Tuning a minibinder against an HPt domain protein

The starting design is a 71-residue minibinder that sits with three helices and a loop against a helical target, an HPt domain-containing protein from Terasakiella.

Target sequence, possibly a single domain: MTDQSEMLEKLKLLRERFTQRLKDTHTEISTWSGNSHITALIEICHKLAGTAGTYGYGELSVEMKTLELQLIDIKDQDLTDEQALTLYKKAEETIKNALK

Starting design: SAANLFSAEAMLKEIRELLRMAAGIPSISEEAVNIFLRFVKNAKRDLPEKRKEFSKIIKKIEKIKKRVEAQ

This is the structural model for those sequences.
């Protein structure tokens, strides 16, 4: 194995760690109930929109930006628990589809 | 917490290790340096908490790139 191939393999490993964090994020969102997680969901969408493309998840990046903007548009409304759950499930499904 | 997709501190640690590896490869290709440089520039864009530290690393990678171009 060449010296630079070891360095490039480490960059590949960082991408694989991002994939694992997507799985962990999916799991975390799947545990959410109530309407208190909208601000956290906005932050997740923002970070994924900004970083997923770097790690080879370009479609996820675009989808997360769309969802982020939708959430910002409604963040000042009093969402019911059921409305919030629908948004959590949309984010969860989007991440799951990226992991296929 | 499990919700933290990439902490800026954790990414900085990994990138510092990559920099040590790159600096230790006298025959590193321009292509490999450019791949690494792009990765760190994206980290700087995405993780503003460590912007100054990523900028310092970018300057060091650019010195490596200049060395490679002179060979």
């Amino acid at each position: 194995m060449t010296d630079q191939s070891e360095m490039l393999e480490k960059l590949k490993l960082l991408r694989e760690r991002f994939t694992q964090r997507l799985k962990d994020t999916h799991t975390e969102i799947s545990t959410w109930s109530g309407n208190s997680h909208i601000t956290a969901l906005i932050e997740i969408c923002h970070k994924l929109a900004g970083t997923a493309g770097t790690y080879g998840y370009g479609e996820l990046s675009v989808e997360m930006k769309t969802l982020e903007l939708q959430l910002i548009d409604i963040k000042d409304q009093d969402l019911t628990d059921e409305q919030a759950l629908t948004l959590y499930k949309k984010a969860e499904e989007t991440i799951k589809n990226a992991l296929k | 917490s499990a919700a933290n997709l990439f902490s800026a501190e954790a990414m900085l640690k990994e990138i510092r290790e990559l920099l040590r590896m790159a600096a230790g490869i006298p025959s590193i290709s321009e292509e490999a340096v450019n791949i690494f440089l792009r990765f760190v520039k994206n980290a700087k864009r995405d993780l503003p908490e460590k912007r100054k530290e990523f900028s310092k690393i970018i300057k060091k990678i650019e010195k490596i790139k200049k060395r490679v171009e002179a060979q």

In the binder's first helix, L5 and F6 lie against target R21. The second helix runs along target M7, K10 and L14, the loop reaches target D3 and Q4, and the third helix sets F39 among target L11, L14, T54 and Y55.

All structures and changes in binding here are computed, not measured. Each variant is made from, and compared with, the best design so far: the working design.

Binder E17 and L18, in the second helix, both touch target K10, and L18 also meets target L11. Suppose E17H and L18F are present: is predicted binding poorer?

Result: Yes, poorer. The variant has no reliable pose, so contacts cannot tell us why.

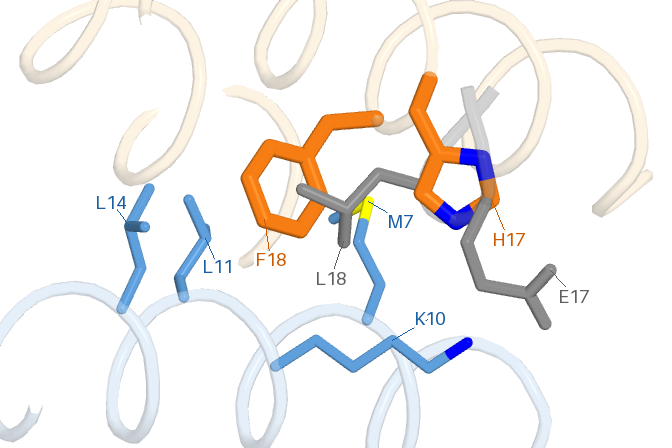
E17H and L18F, with old side chains gray, new ones orange, and target M7, K10, L11 and L14 blue. Dashes in these pictures mark polar contacts in a single prediction; the text counts only contacts that most of the models share.

Binder M21, in the second helix, rests on target E6 and M7, while loop residue S29 hydrogen bonds to target Q4. How does predicted affinity change with M21R and S29N?

Result: Predicted affinity falls. The placement is uncertain, but charged arginine may suit target M7 less well than a nonpolar chain does.

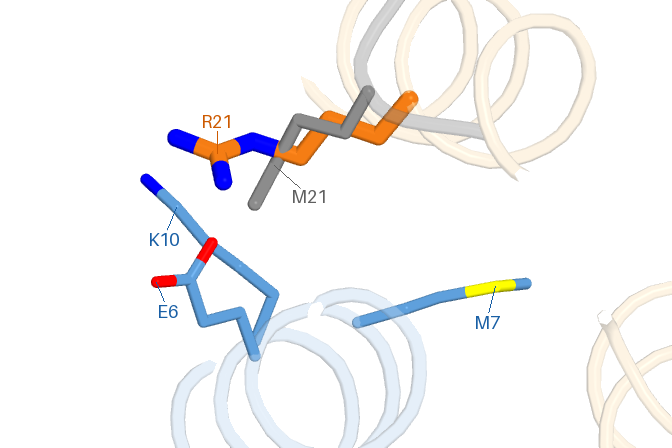
M21R beside target E6, M7 and K10.

In the binder's third helix, A32 touches target Q4, and F39 meets target L11, L14, T54 and Y55. Would ordering A32W with F39M be expected to give a better binder?

Result: No, a worse one is predicted. No clear pose emerges, though flexible methionine may cover that largely nonpolar patch less well than a ring.

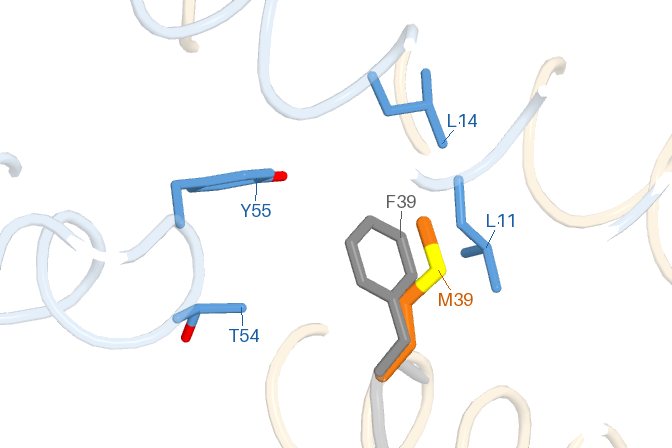
F39M laid onto the earlier pose, with target L11, L14, T54 and Y55.

A32S adds a hydroxyl beside target Q4, and F39G removes the ring from that same patch. Is this variant a weaker or stronger partner?

Result: Weaker, the prediction suggests. Without a dependable pose the reason is a guess, but glycine offers no side chain to pack and tends to loosen helices.

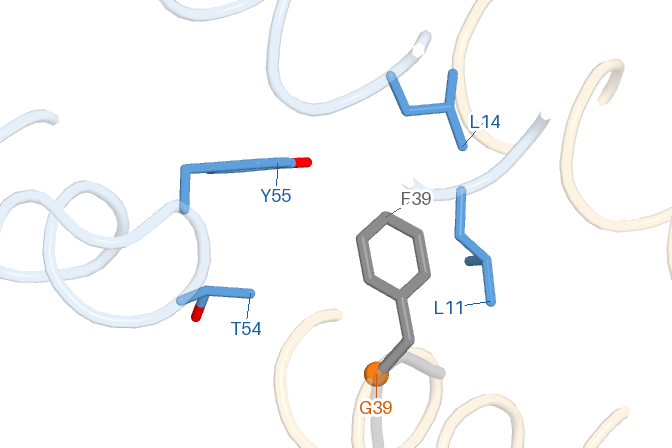
F39G laid onto the earlier pose, near target L11, L14, T54 and Y55.

Binder M21 lies on target E6 and M7, and F36, in the third helix, grazes target M7 and L11. With M21E and F36R, is predicted binding increased, decreased or unchanged?

Result: Greatly decreased. The geometry is unresolved, but both mutations put charge near nonpolar side chains, and the glutamate may also repel target E6.

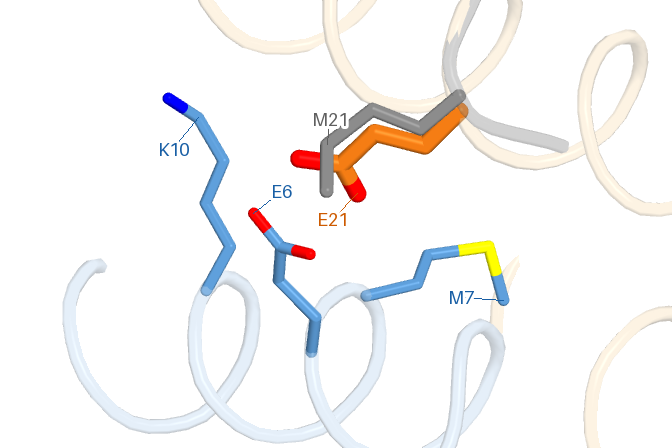
M21E laid onto the earlier pose, with target E6, M7 and K10.

Binder L5 touches target R21 and L48, E14 forms salt bridges with target K10 and R17, and F39 covers the patch around target L14. Is combining L5Y, E14Y and F39H a gain, a loss or neutral?

Result: A predicted loss. No trustworthy pose explains it, though removing a paired charge and making position 39 more polar could both cost something.

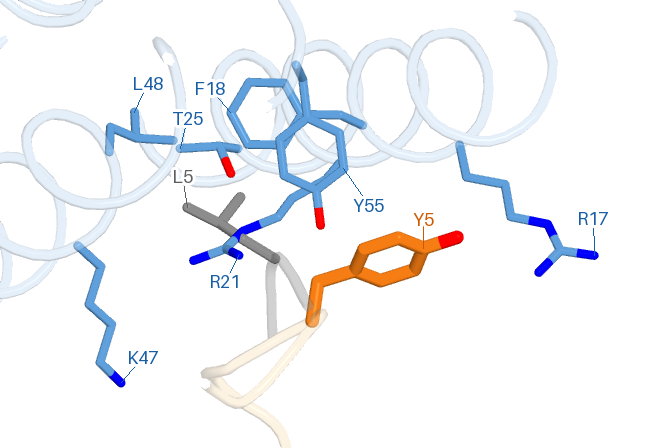
L5Y among target residues including R21, K47 and L48.

Binder A22, in the second helix, only brushes target M7, as loop residue S27 does target Q4. Suppose A22E and S27L are present: does predicted binding suffer?

Result: Yes, it does. With slight contacts before and an uncertain pose after, the cause stays open.

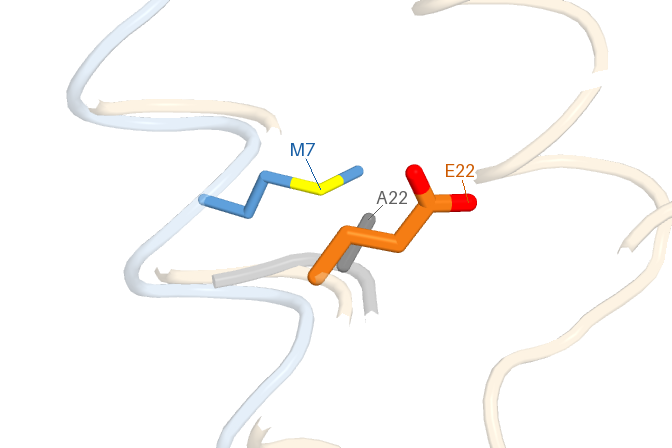
A22E laid onto the earlier pose, beside target M7.

Binder L5 leans on target R21 and L48, S29 hydrogen bonds to target Q4, and F36 skims target M7 and L11. What do L5Y, S29E and F36D do to predicted affinity?

Result: Predicted affinity falls sharply, and the variant cannot be placed reliably. As with F36R, a charge replaces a ring that may support the binder's own core.

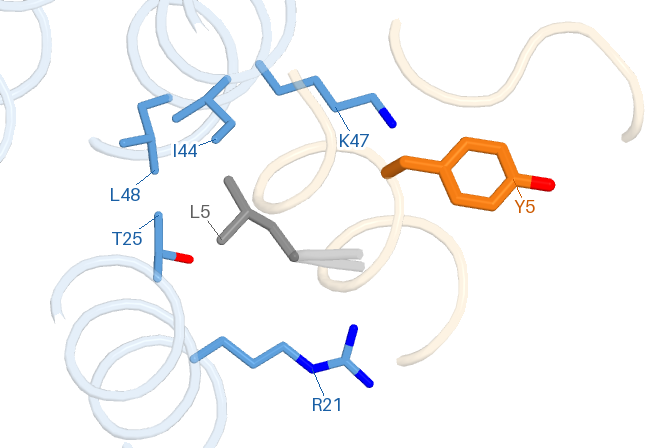
L5Y laid onto the earlier pose, near target R21, T25, I44, K47 and L48.

Binder E14 pairs with target K10 and R17, and A32 sits against target Q4. Would ordering E14W with A32W be expected to improve the binder?

Result: No, it is predicted to be far worse. The pose is unclear, but lost charge pairing and crowding by the tryptophans are plausible causes.

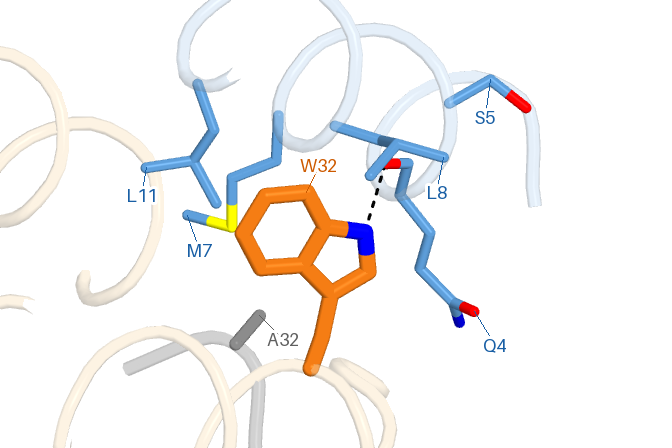
A32W with target Q4, S5, M7, L8 and L11.

Binder M11, in the second helix, just reaches target Y55, while R45, in the third, hydrogen bonds to the backbone of target G50. Do M11L and R45N make a weaker or stronger partner?

Result: Stronger, by prediction, and this becomes the working design. Binder L11 rests on target T54, N45 makes no lasting contact, and D46 gains a hydrogen bond to the backbone of target G53. Branched leucine may fit more snugly, though either mutation could be responsible.

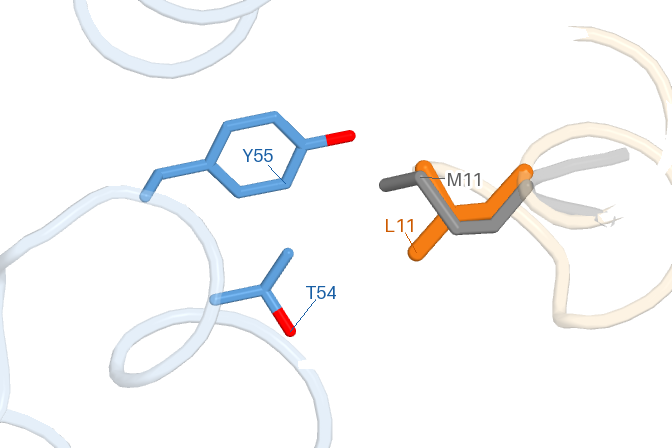
M11L with target T54 and Y55, the old binder laid onto the new pose.

Binder E14 now pairs with target K10 and touches target L14, while N42, in the third helix, meets target T54. Do E14D and N42K leave predicted binding increased, decreased or unchanged?

Result: Increased, and both are kept. Binder D14 trades target K10 for salt bridges with R17 and R21 and a hydrogen bond to Y55. Binder K42 still touches target T54, while D46 loses its new bond. The shorter acid may suit the arginines better, although it is not tested alone.

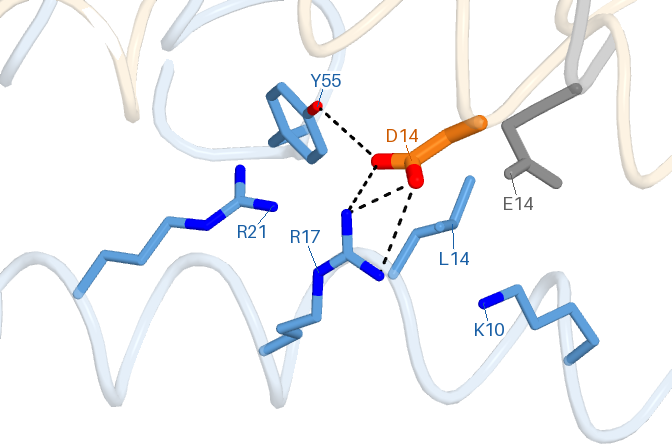
E14D among target K10, L14, R17, R21 and Y55.

Binder A3, in the first helix, touches target E43 and I44, and loop residue I28 touches target M7. Is A3V with I28W a gain, a loss or neutral?

Result: A predicted loss. Both positions keep their partners and V3 adds target K47, but binder M21 and I25 lose target M7. The bulky tryptophan may be displacing its neighbors.

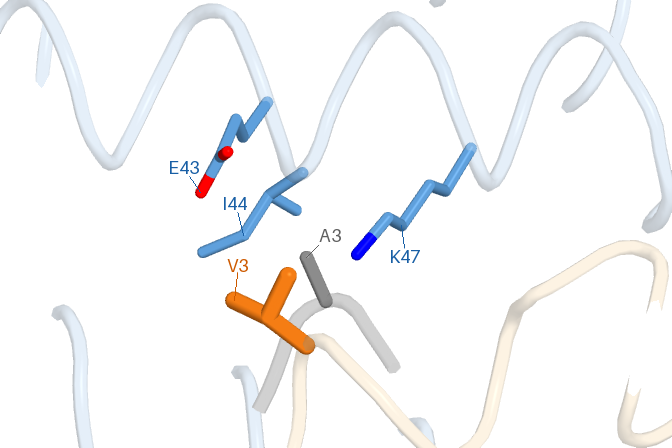
A3V against target E43, I44 and K47.

Binder A10, in the second helix, A22 and S27 make only glancing contact with target Y55, M7 and Q4, respectively. Suppose A10L, A22L and S27N are present: is this a poorer binder?

Result: No, a better one is predicted, and all three carry forward. Binder L10 meets target R21, binder L22 settles on target M7, and N27 only brushes target D3. The leucines probably fill space that alanine leaves empty, though the credit cannot be divided.

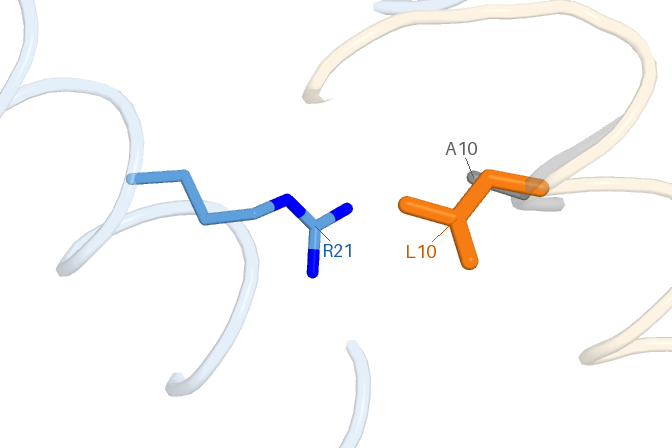
A10L beside target R21.

Binder A2, in the first helix, touches target I44, and E31, in the third, touches target Q4. How does predicted affinity respond to A2L and E31K?

Result: Predicted affinity rises, and both join the working design. Binder L2 spans target T25, E28 and I44, K31 stays on target Q4, and D46 gains hydrogen bonds to target T54. Broader packing may help, as may a positive charge near target D3.

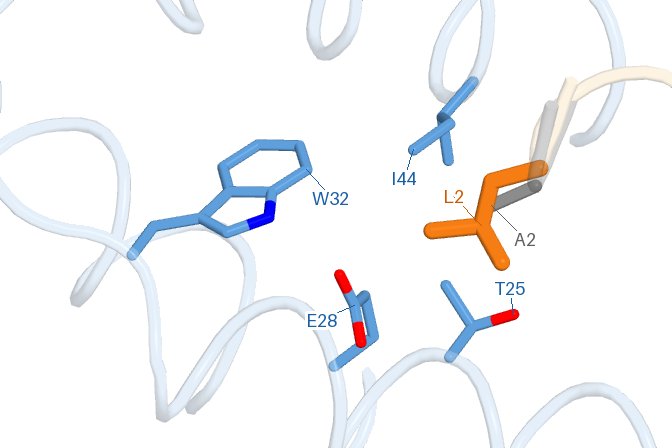
A2L with target T25, E28, W32 and I44.

Binder F6 nestles among target F18, R21, L22, T25, K47 and L48, while D46 hydrogen bonds to target T54. Is predicted binding increased, decreased or unchanged by F6Y and D46R?

Result: Decreased, by a large margin. Binder Y6 adds hydrogen bonds to target T25 and the backbone of target R21 and L22, while R46 exchanges target T54 for G53 and S61. New hydrogen bonds may not repay the cost of burying a hydroxyl or losing the aspartate's bonds.

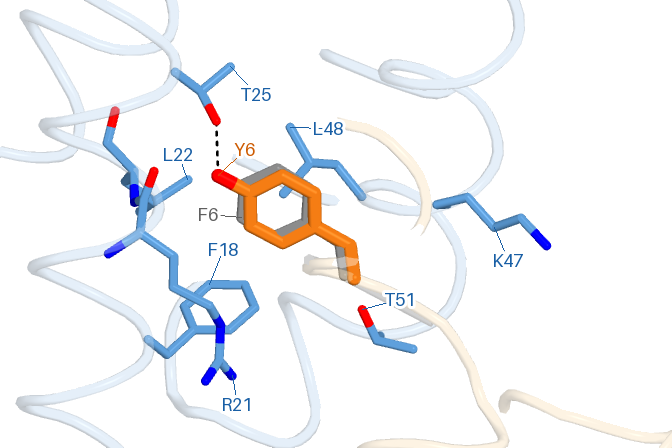
F6Y among target F18, R21, L22, T25, K47, L48 and T51.

Binder F6 fills that pocket, L5 holds target R21, and K31 touches target Q4. Do L5Y, F6S and K31N amount to a gain, a loss or no change?

Result: A large predicted loss. The binder shifts, Y5 merely grazes target K47, and neither S6 nor N31 keeps a stable contact. Emptying the pocket probably unseats the first helix, though the other mutations may contribute.

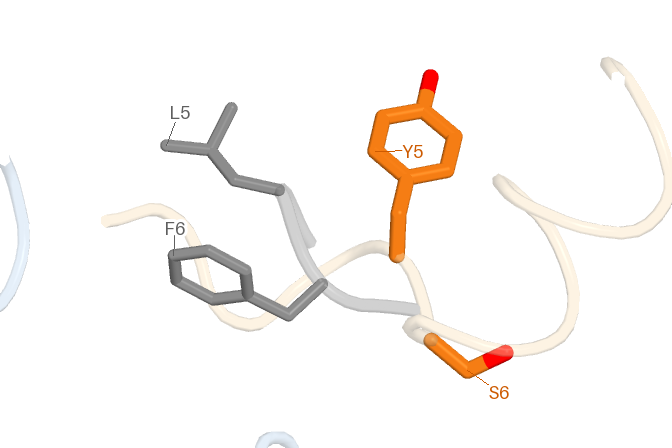
F6S and L5Y, with the old binder laid onto the new pose.

Binder L11 lies on target T54 and Y55, and A43, in the third helix, hardly reaches T54. Would ordering L11F with A43L be expected to beat the working design?

Result: No, the prediction is worse. Binder F11 meets target F18, T51 and Y55, and L43 also meets Y55, but binder A3, L5 and F6 each give up some contact. The added bulk may nudge the first helix aside.

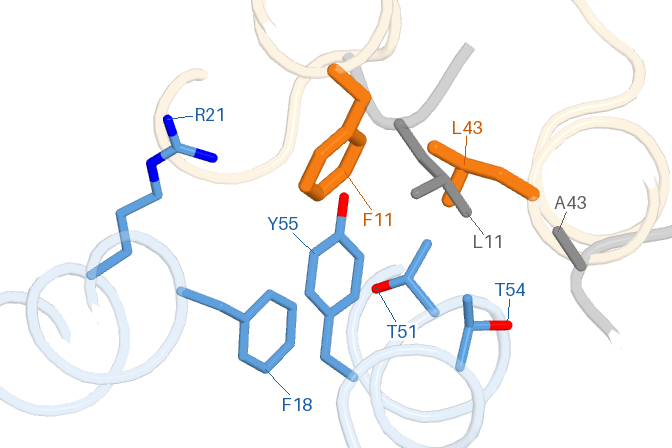
L11F and A43L with target F18, R21, T51, T54 and Y55.

Binder L11 touches target T54 and Y55, while I35, in the third helix, covers target Q4, M7 and L8. Do L11W and I35V give a weaker or stronger partner?

Result: Much weaker, as computed. Binder W11 keeps the same neighbors, V35 only skims target L8, and F6 loses target K47 and its backbone hydrogen bond to target T51. Too much bulk at one site and too little at the other may both matter.

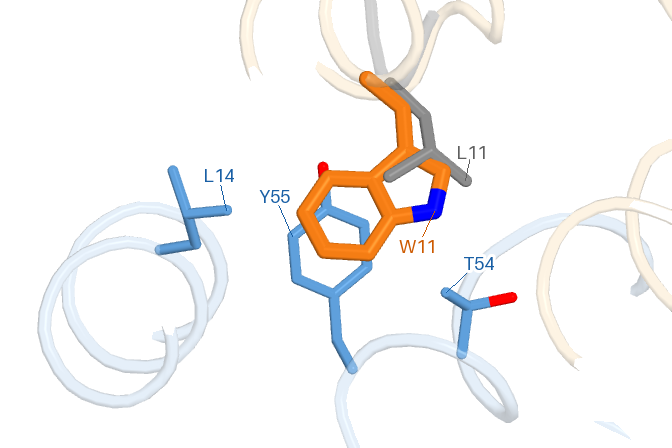
L11W beside target L14, T54 and Y55.

The best design overall carries A2L, A10L, M11L, E14D, A22L, S27N, E31K, N42K and R45N. It is predicted to bind far better than the start, with a confidently modelled interface.

Final design: SLANLFSAELLLKDIRELLRMLAGIPNISEKAVNIFLRFVKKAKNDLPEKRKEFSKIIKKIEKIKKRVEAQ

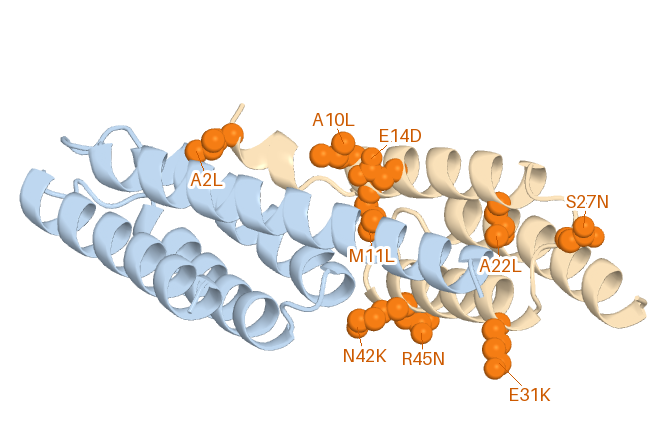
The final complex, with the target pale blue, the binder pale orange and the mutated side chains as orange spheres.

The predictions favor a binder anchored by two phenylalanines: F6 in the pocket lined by target F18, L22 and L48, and F39 on target L11, L14 and T54. Around them they favor medium-sized nonpolar side chains, with binder L2 on target I44, binder L11 on target T54 and Y55, and binder L5, L18, M21 and I35 retained. Short acids suit binder positions 14 and 46. D46 hydrogen bonds to target T54, while D14 lies near the target's arginines, although its salt bridges do not persist in the final model.

Because the mutations come in groups, the warnings are inferences. The predictions argue against charge at binder positions 21 and 36, replacing either anchor, and aromatic bulk at binder positions 5, 11, 14, 28 and 32. They favor modest growth at the edges, such as alanine to leucine, provided the anchors stay seated.